# Editing a Minibinder Against a DUF1508 Protein

The target is a DUF1508 domain-containing protein from Clostridia.

Target sequence: MELKGRFECYKTANGYFNYRLKASNNETIAVSGSTGYSTASNCKAGIEAMKKWVNSPVEDQTLRKATTLGFPKFELYQDKEGKFRYRLFASNGELIVRCESGYATKDACKKGIASLAKWAENADVVKADK

Starting minibinder sequence: QSPIQRFLNRLIQRLHRLYIDAEDDAADYRRKAGSSRSSAAYRYYRRLERRARRRARFFRRLRQRVSRLLDAVDAA

All structures and outcomes here are computed predictions, not measurements, and real binding may differ.

## Design 1: S35R

Ser35, on the binder's first helix, has no steady contact with the target. Replacing it with arginine weakens the modelled interaction, so the starting sequence remains the working design. Arg35 forms a salt bridge with target Glu81, but the binder shifts, and its Tyr19 and Asp24 lose contact with target Phe89 and Arg98, respectively. The rearrangement may cost more than the new bridge repays.

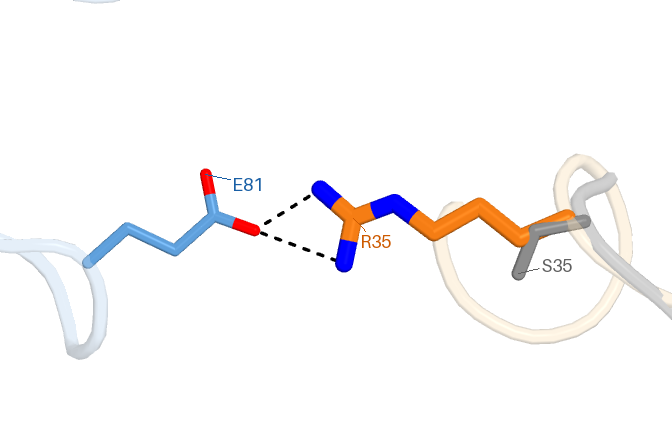
S35R beside target Glu81, with the old binder laid onto the new pose (old side chain gray, new orange, target residues blue). Dashes in these pictures mark polar contacts in a single prediction; the description keeps to bonds found in a majority of the models.

## Design 2: Y19F

Binder Tyr19, on the first helix, rests against target Phe89 and Leu95 and hydrogen-bonds to the Leu95 backbone. Y19F removes only its hydroxyl. The modelled interaction becomes far weaker, and the edit is dropped. The binder can no longer be placed reliably, suggesting that the hydroxyl helps anchor this version of the interface.

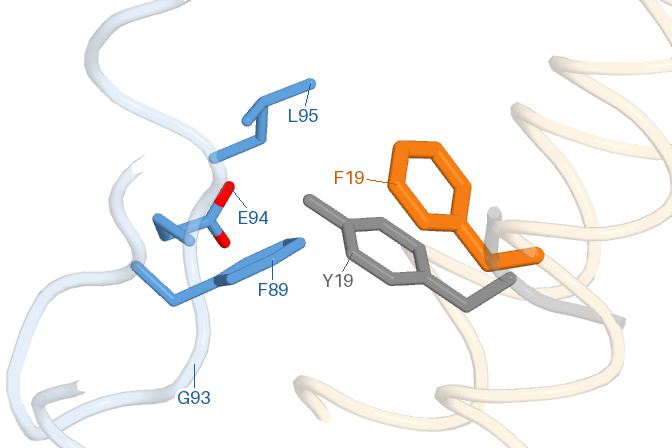
Y19F with target Phe89, Gly93, Glu94 and Leu95.

## Design 3: D74K

This edit reverses the charge of Asp74, which lies near the end of the binder's second helix and has no lasting target contact. The modelled interaction is about as strong as before, and Asp74 stays. Lysine finds no partner either, which probably explains why the charge matters so little.

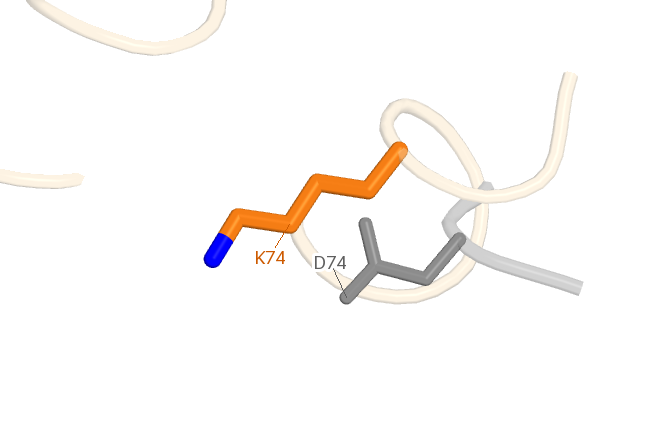
D74K, with no target residue close enough to draw.

## Design 4: Q13N, Y19V, D24S

These edits all fall on the binder's first helix. Gln13 grazes target Thr68, Tyr19 lies against target Phe89 and Leu95, and Asp24 forms a salt bridge with target Arg98. Together they greatly weaken the modelled interaction, and none is kept. No dependable pose emerges. Losing both the tyrosine and the aspartate's charge is a plausible cause, though their shares cannot be separated.

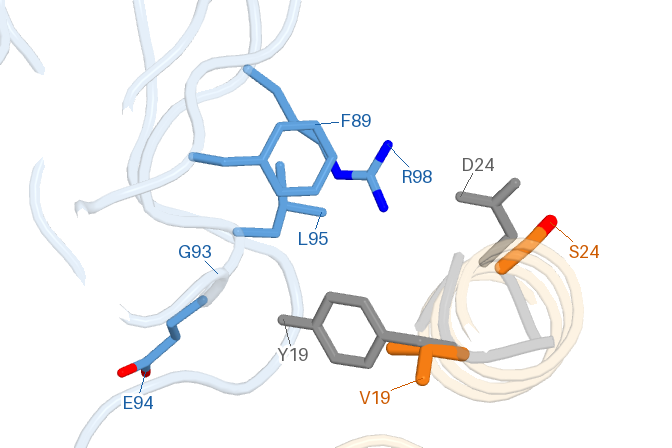
Y19V and D24S laid onto the earlier pose, near target Phe89, Leu95 and Arg98.

## Design 5: H16R, Y42N, R50M

On the binder's first helix, His16 touches target Phe71 and Phe89 and hydrogen-bonds to target Glu75. On the second, Tyr42 brushes target Ala13 and Asn14, and Arg50 brushes target Tyr16. Editing all three leaves the modelled interaction about level, so the working design stands.

In a different pose, binder Arg16 still meets both phenylalanines and bonds to the backbone of target Gly93. Met50 lies against target Asn14, while Asn42 has no steady partner. Gains and losses may cancel.

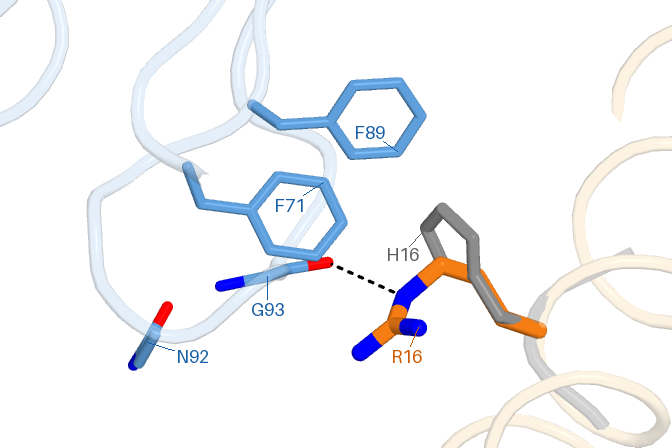
H16R near target Phe71, Phe89 and Gly93, with the old binder laid onto the new pose.

## Design 6: E23L

Glu23, on the binder's first helix, hydrogen-bonds to target Ser34 and leans on target Leu95. With leucine here, the modelled interaction is much weaker, and the edit is discarded. Leu23 fits against target Ser34, Thr35 and Leu95 but makes no hydrogen bonds. The loop carrying Ser34 and Thr35 appears to need a polar partner.

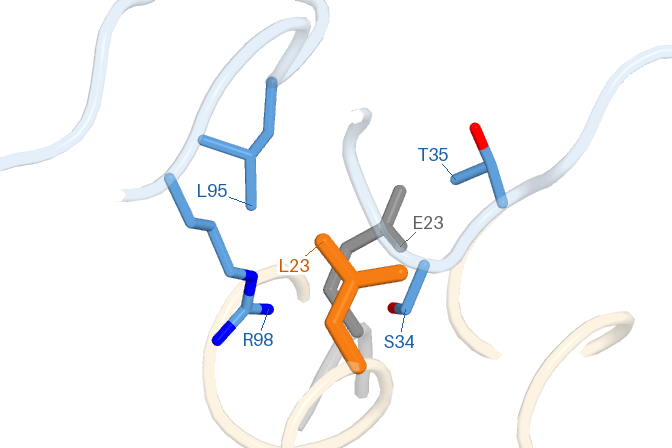
E23L with target Ser34, Thr35, Leu95 and Arg98.

## Design 7: R53W, Q64R, V66A

All three sites are on the binder's second helix. Arg53 contacts target Tyr16 and Thr35, bonding to the latter's backbone; Gln64 bonds to the backbone of target Asn92; Val66 has no steady target contact. The modelled interaction gets stronger, and this becomes the working design.

Trp53 spreads across target Asn14, Tyr16 and Thr35 and hydrogen-bonds to the target backbone at Ser34 and Thr35. Arg64 forms a salt bridge with target Glu94, and Ala66 stays out of the interface. The pose shifts, giving binder Glu23 more contact with target Gly33 and Ser34 while binder Tyr19 loses its packing. The broad indole and the new charge pair could both help, but neither is tested alone.

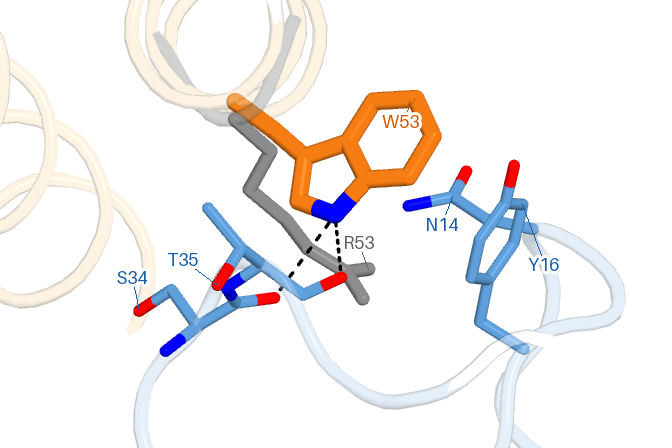
R53W with target Asn14, Tyr16, Ser34 and Thr35, the old binder laid onto the new pose.

## Design 8: H16F

Binder His16 now sits against target Phe71 and Phe89, and H16F gives it a wholly nonpolar ring. The modelled interaction weakens sharply, so histidine remains. The variant has no trustworthy pose. Histidine's polarity or smaller size may matter in this setting, but the contacts do not settle the cause.

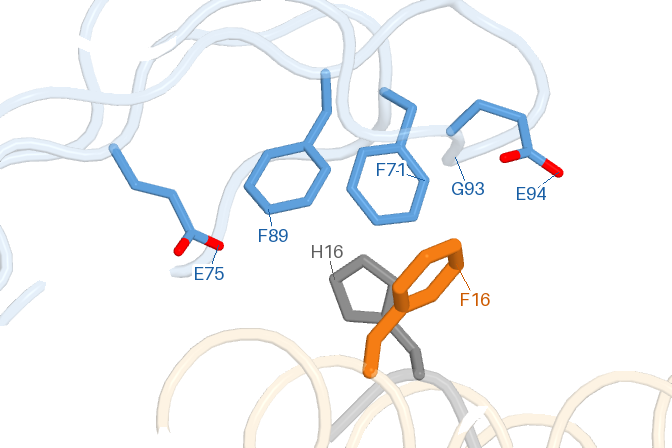
H16F near target Phe71, Glu75 and Phe89.

## Design 9: Y19F

In the working design, binder Tyr19 holds the target through a hydrogen bond to the Leu95 backbone. Changing it to phenylalanine makes the modelled interaction far weaker, and tyrosine is retained. The binder's placement again becomes uncertain, consistent with this pose relying on the hydroxyl.

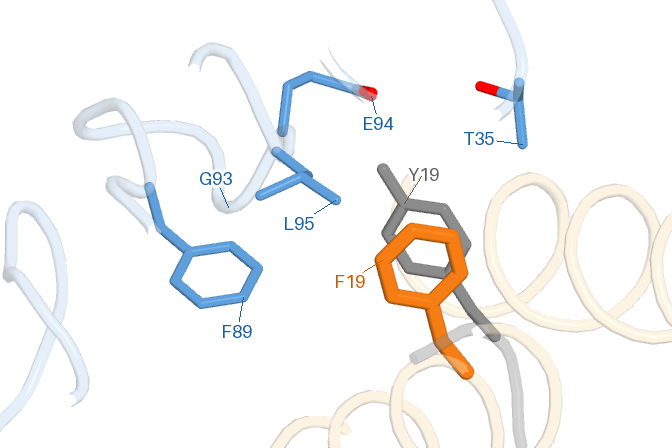
Y19F near target Thr35, Phe89 and Leu95.

## Design 10: A26K, R60S, R63S

Binder Ala26, on the first helix, just reaches target Ser34. On the second helix, Arg60 bonds to target Thr35 and touches target Glu94, while Arg63 bonds to the backbone of target Asn92 and touches target Gly93. The edits produce a much weaker modelled interaction and are set aside. No reliable pose is found. Serine is probably too short to replace either arginine, although the added lysine could also interfere.

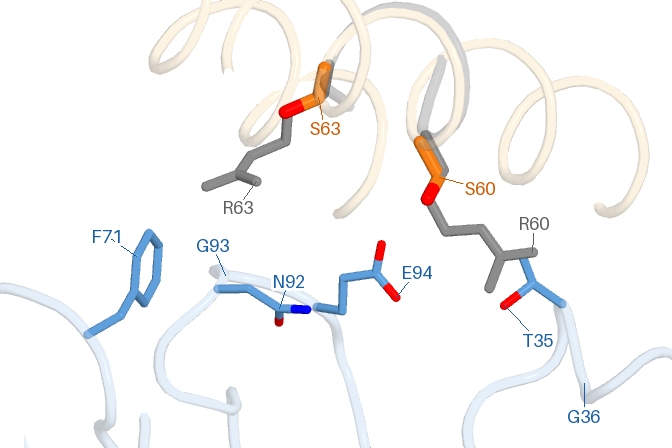
R60S and R63S laid onto the earlier pose, near target Thr35, Asn92, Gly93 and Glu94.

## Design 11: I20T

Ile20, on the binder's first helix, lies against the target's strand residues Arg87 and Phe89. Threonine is similarly branched but smaller and polar. The edit strengthens the modelled interaction and joins the working design.

Thr20 keeps both contacts. Nearby, binder His16 regains its hydrogen bond to target Glu75, binder Tyr19 settles back against target Leu95, and binder Asp24 bonds to target Tyr77. The smaller side chain may let the helix seat more comfortably on the strands.

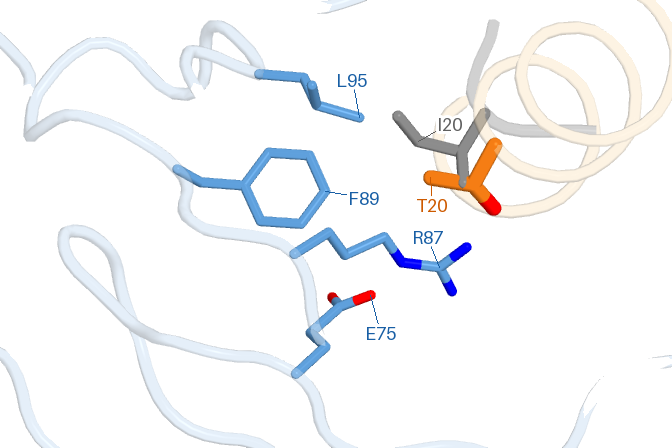
I20T with target Glu75, Arg87, Phe89 and Leu95.

## Design 12: Y19F, R50P, R63H

Before these edits, binder Tyr19 rests on target Leu95, Arg50 skims target Asn14, and Arg63 bonds to the backbone of target Gly93. A large weakening of the modelled interaction follows, and the working design is unchanged. None of the new residues holds a steady contact, and the shifted pose separates binder His16 from its partners. Proline may distort the second helix, but any of the edits could contribute.

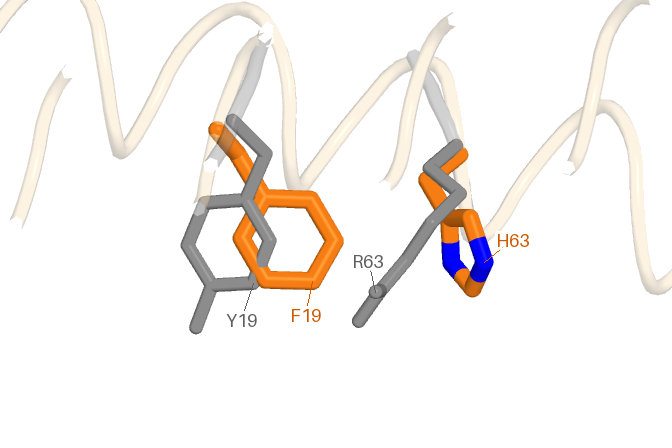
R63H and Y19F, with the old binder laid onto the new pose and no target residue close enough to draw.

## Design 13: H16F

Binder His16 now combines packing against target Phe71 and Phe89 with a hydrogen bond to target Glu75. Phenylalanine in its place leaves the modelled interaction far weaker and is rejected. The pose is too uncertain to interpret, though a ring unable to bond to Glu75 is a plausible handicap here.

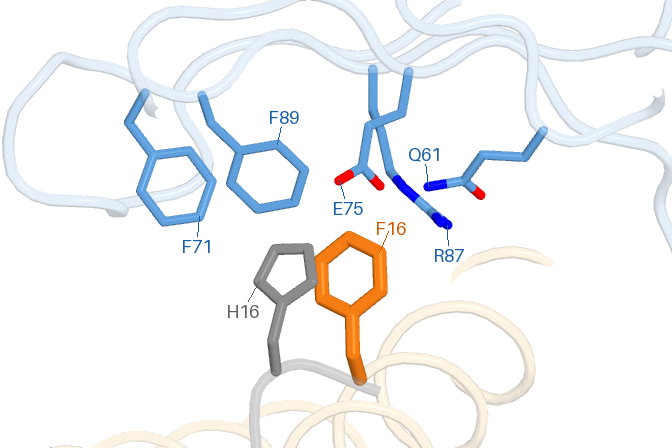
H16F near target Phe71, Glu75, Arg87 and Phe89.

## Design 14: S35R

Binder Ser35 still has no regular partner on the target. When it becomes arginine, the modelled interaction gets weaker, so serine stays. Arg35 gains no steady contact, while binder Arg30 loses its bond to target Ser34 and binder Arg46 releases target Ala13 and Asn14. The harm seems indirect, and its route is unclear.

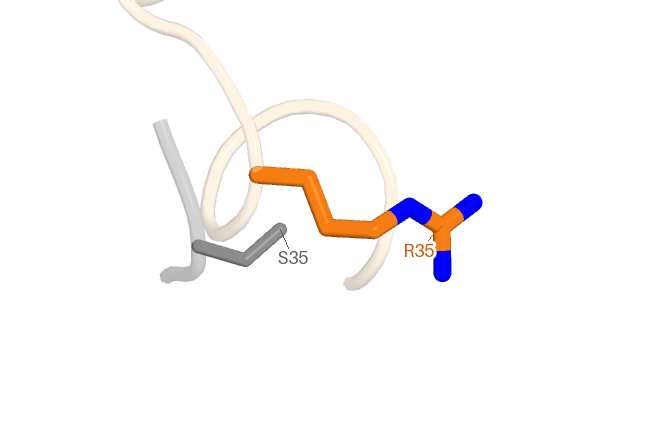
S35R, with no target residue near enough to show.

## Design 15: E23A

Binder Glu23 now hydrogen-bonds to the side chains and backbone of target Ser34 and Thr35, touches target Gly33 and Leu95, and forms a salt bridge with target Arg98. Trimming it to alanine weakens the modelled interaction, and the edit is not kept. Ala23 only grazes Leu95, and neighbouring contacts also slip. The carboxylate likely ties the target's loop and Arg98 to one point on the binder.

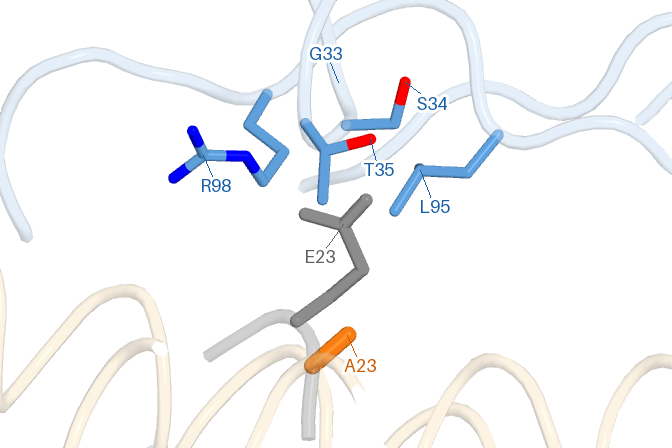
E23A with target Gly33, Ser34, Thr35, Leu95 and Arg98.

## Design 16: E23D

E23D shortens the same binder glutamate, set between the target's Ser34 loop and Arg98, by one methylene group. The modelled interaction grows stronger, making this the working design.

Asp23 retains the salt bridge and the bond to the Ser34 backbone, though it gives up the bonds to target Thr35. Binder Ala27 now meets target Ser34 and Arg98, and binder Asp28 pairs with target Arg85. A shorter acid may draw this stretch of helix closer, outweighing losses such as the bridge from binder Arg60 to target Glu94.

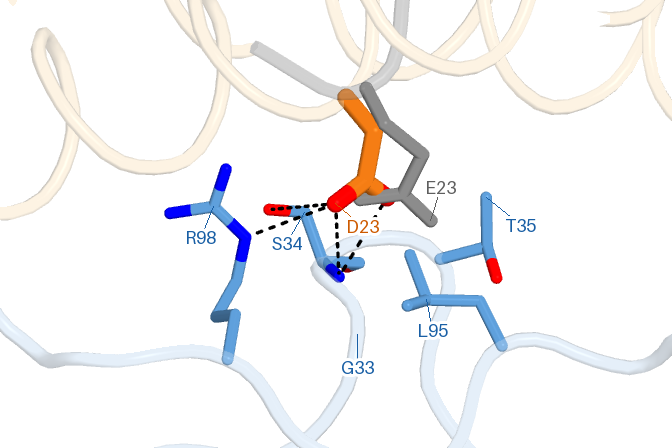
E23D with target Gly33, Ser34, Thr35, Leu95 and Arg98.

## Design 17: N9G

Asn9, early in the binder's first helix, makes no sustained target contact. Glycine here has little effect on the modelled interaction and is not carried forward. Gly9 also lies outside the interface, which may be why its tendency to loosen helices goes unpenalized.

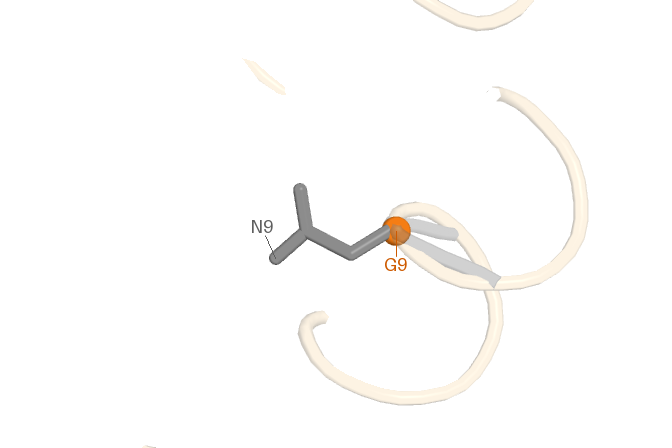
N9G, with no target residue within drawing range.

## Design 18: H16F, Y19F, S35R

Binder His16 bonds to target Glu75 and touches target Phe89, Tyr19 rests on target Leu95, and Ser35 has no steady partner. With all three edited, the modelled interaction holds roughly steady, and the working design stays as it is.

Phe16 nestles against target Phe71 and Phe89, Phe19 keeps the Leu95 contact, and Arg35 brushes target Glu100. Binder Arg17 and Arg63 gain salt bridges to target Glu75 and Glu94, respectively. Each edit was harmful alone in earlier designs. The interface built around binder Asp23 may be more forgiving, or the edits may compensate for one another.

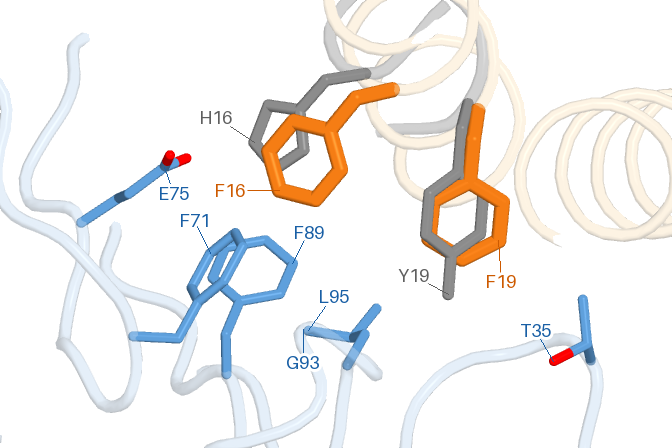
H16F and Y19F near target Phe71, Glu75, Phe89 and Leu95.

## Design 19: Y19H

Binder Tyr19, lying against target Leu95, is exchanged for the smaller histidine. There is no appreciable change in the modelled interaction, and tyrosine remains. His19 preserves the Leu95 contact. With no hydrogen bond from this position left to lose, another flat ring apparently suffices.

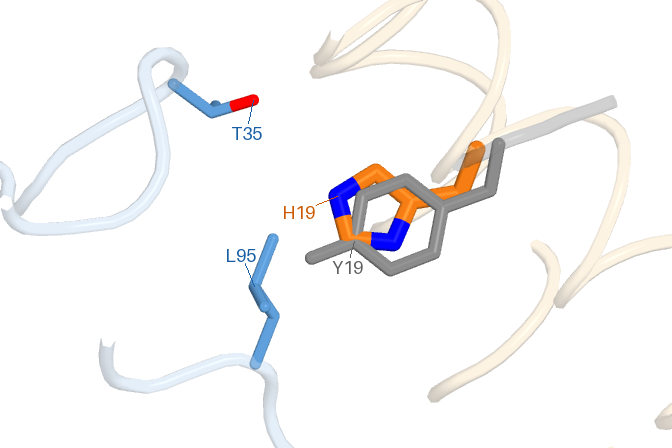
Y19H with target Thr35 and Leu95.

## The final design

Design 16 is the best overall, carrying I20T, E23D, R53W, Q64R and V66A. Its modelled interaction is far stronger than the starting design's, and its interface is predicted with confidence.

Final sequence: QSPIQRFLNRLIQRLHRLYTDADDDAADYRRKAGSSRSSAAYRYYRRLERRAWRRARFFRRLRRRASRLLDAVDAA

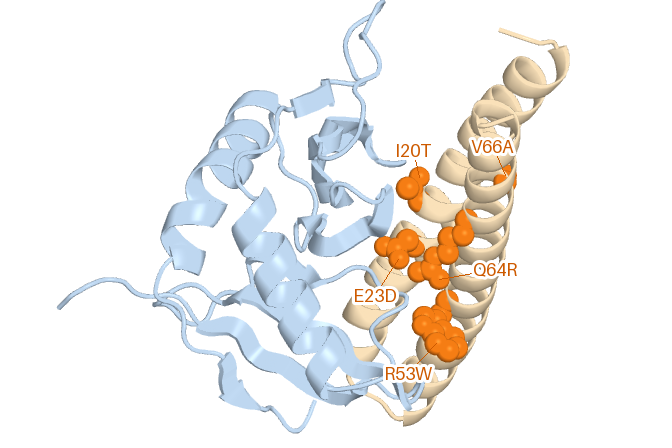
The final complex, with the target pale blue, the binder pale orange and side chains that differ from the start as orange spheres.

## What this target wants from a binder

The predictions favor an acid at binder position 23, preferably aspartate, to engage both the target's Ser34 loop and Arg98. Binder Asp24, Asp25 and Asp28 extend this acidic surface toward target Lys80, Arg85, Arg87 and Arg98. At binder position 20, threonine is preferred to isoleucine against target Arg87 and Phe89. Histidine at 16, facing target Glu75 and Phe89, and tyrosine at 19, facing target Leu95, are the most dependable choices.

On the second helix, the favored combination places tryptophan at 53, across target Asn14, Tyr16 and Thr35, and arginine at 64, beside target Glu94. These were tested only together with V66A. Long, polar arginines at binder positions 60 and 63 reach target Thr35 and Gly93, although the evidence for keeping them also comes from combined edits.

The predictions argue against nonpolar residues at binder position 23 and against arginine alone at 35. Phenylalanine at 16 or 19 is risky, being tolerated only in a combined design that already had Asp23. Edits away from the interface, at 9 and 74, offer no predicted gain.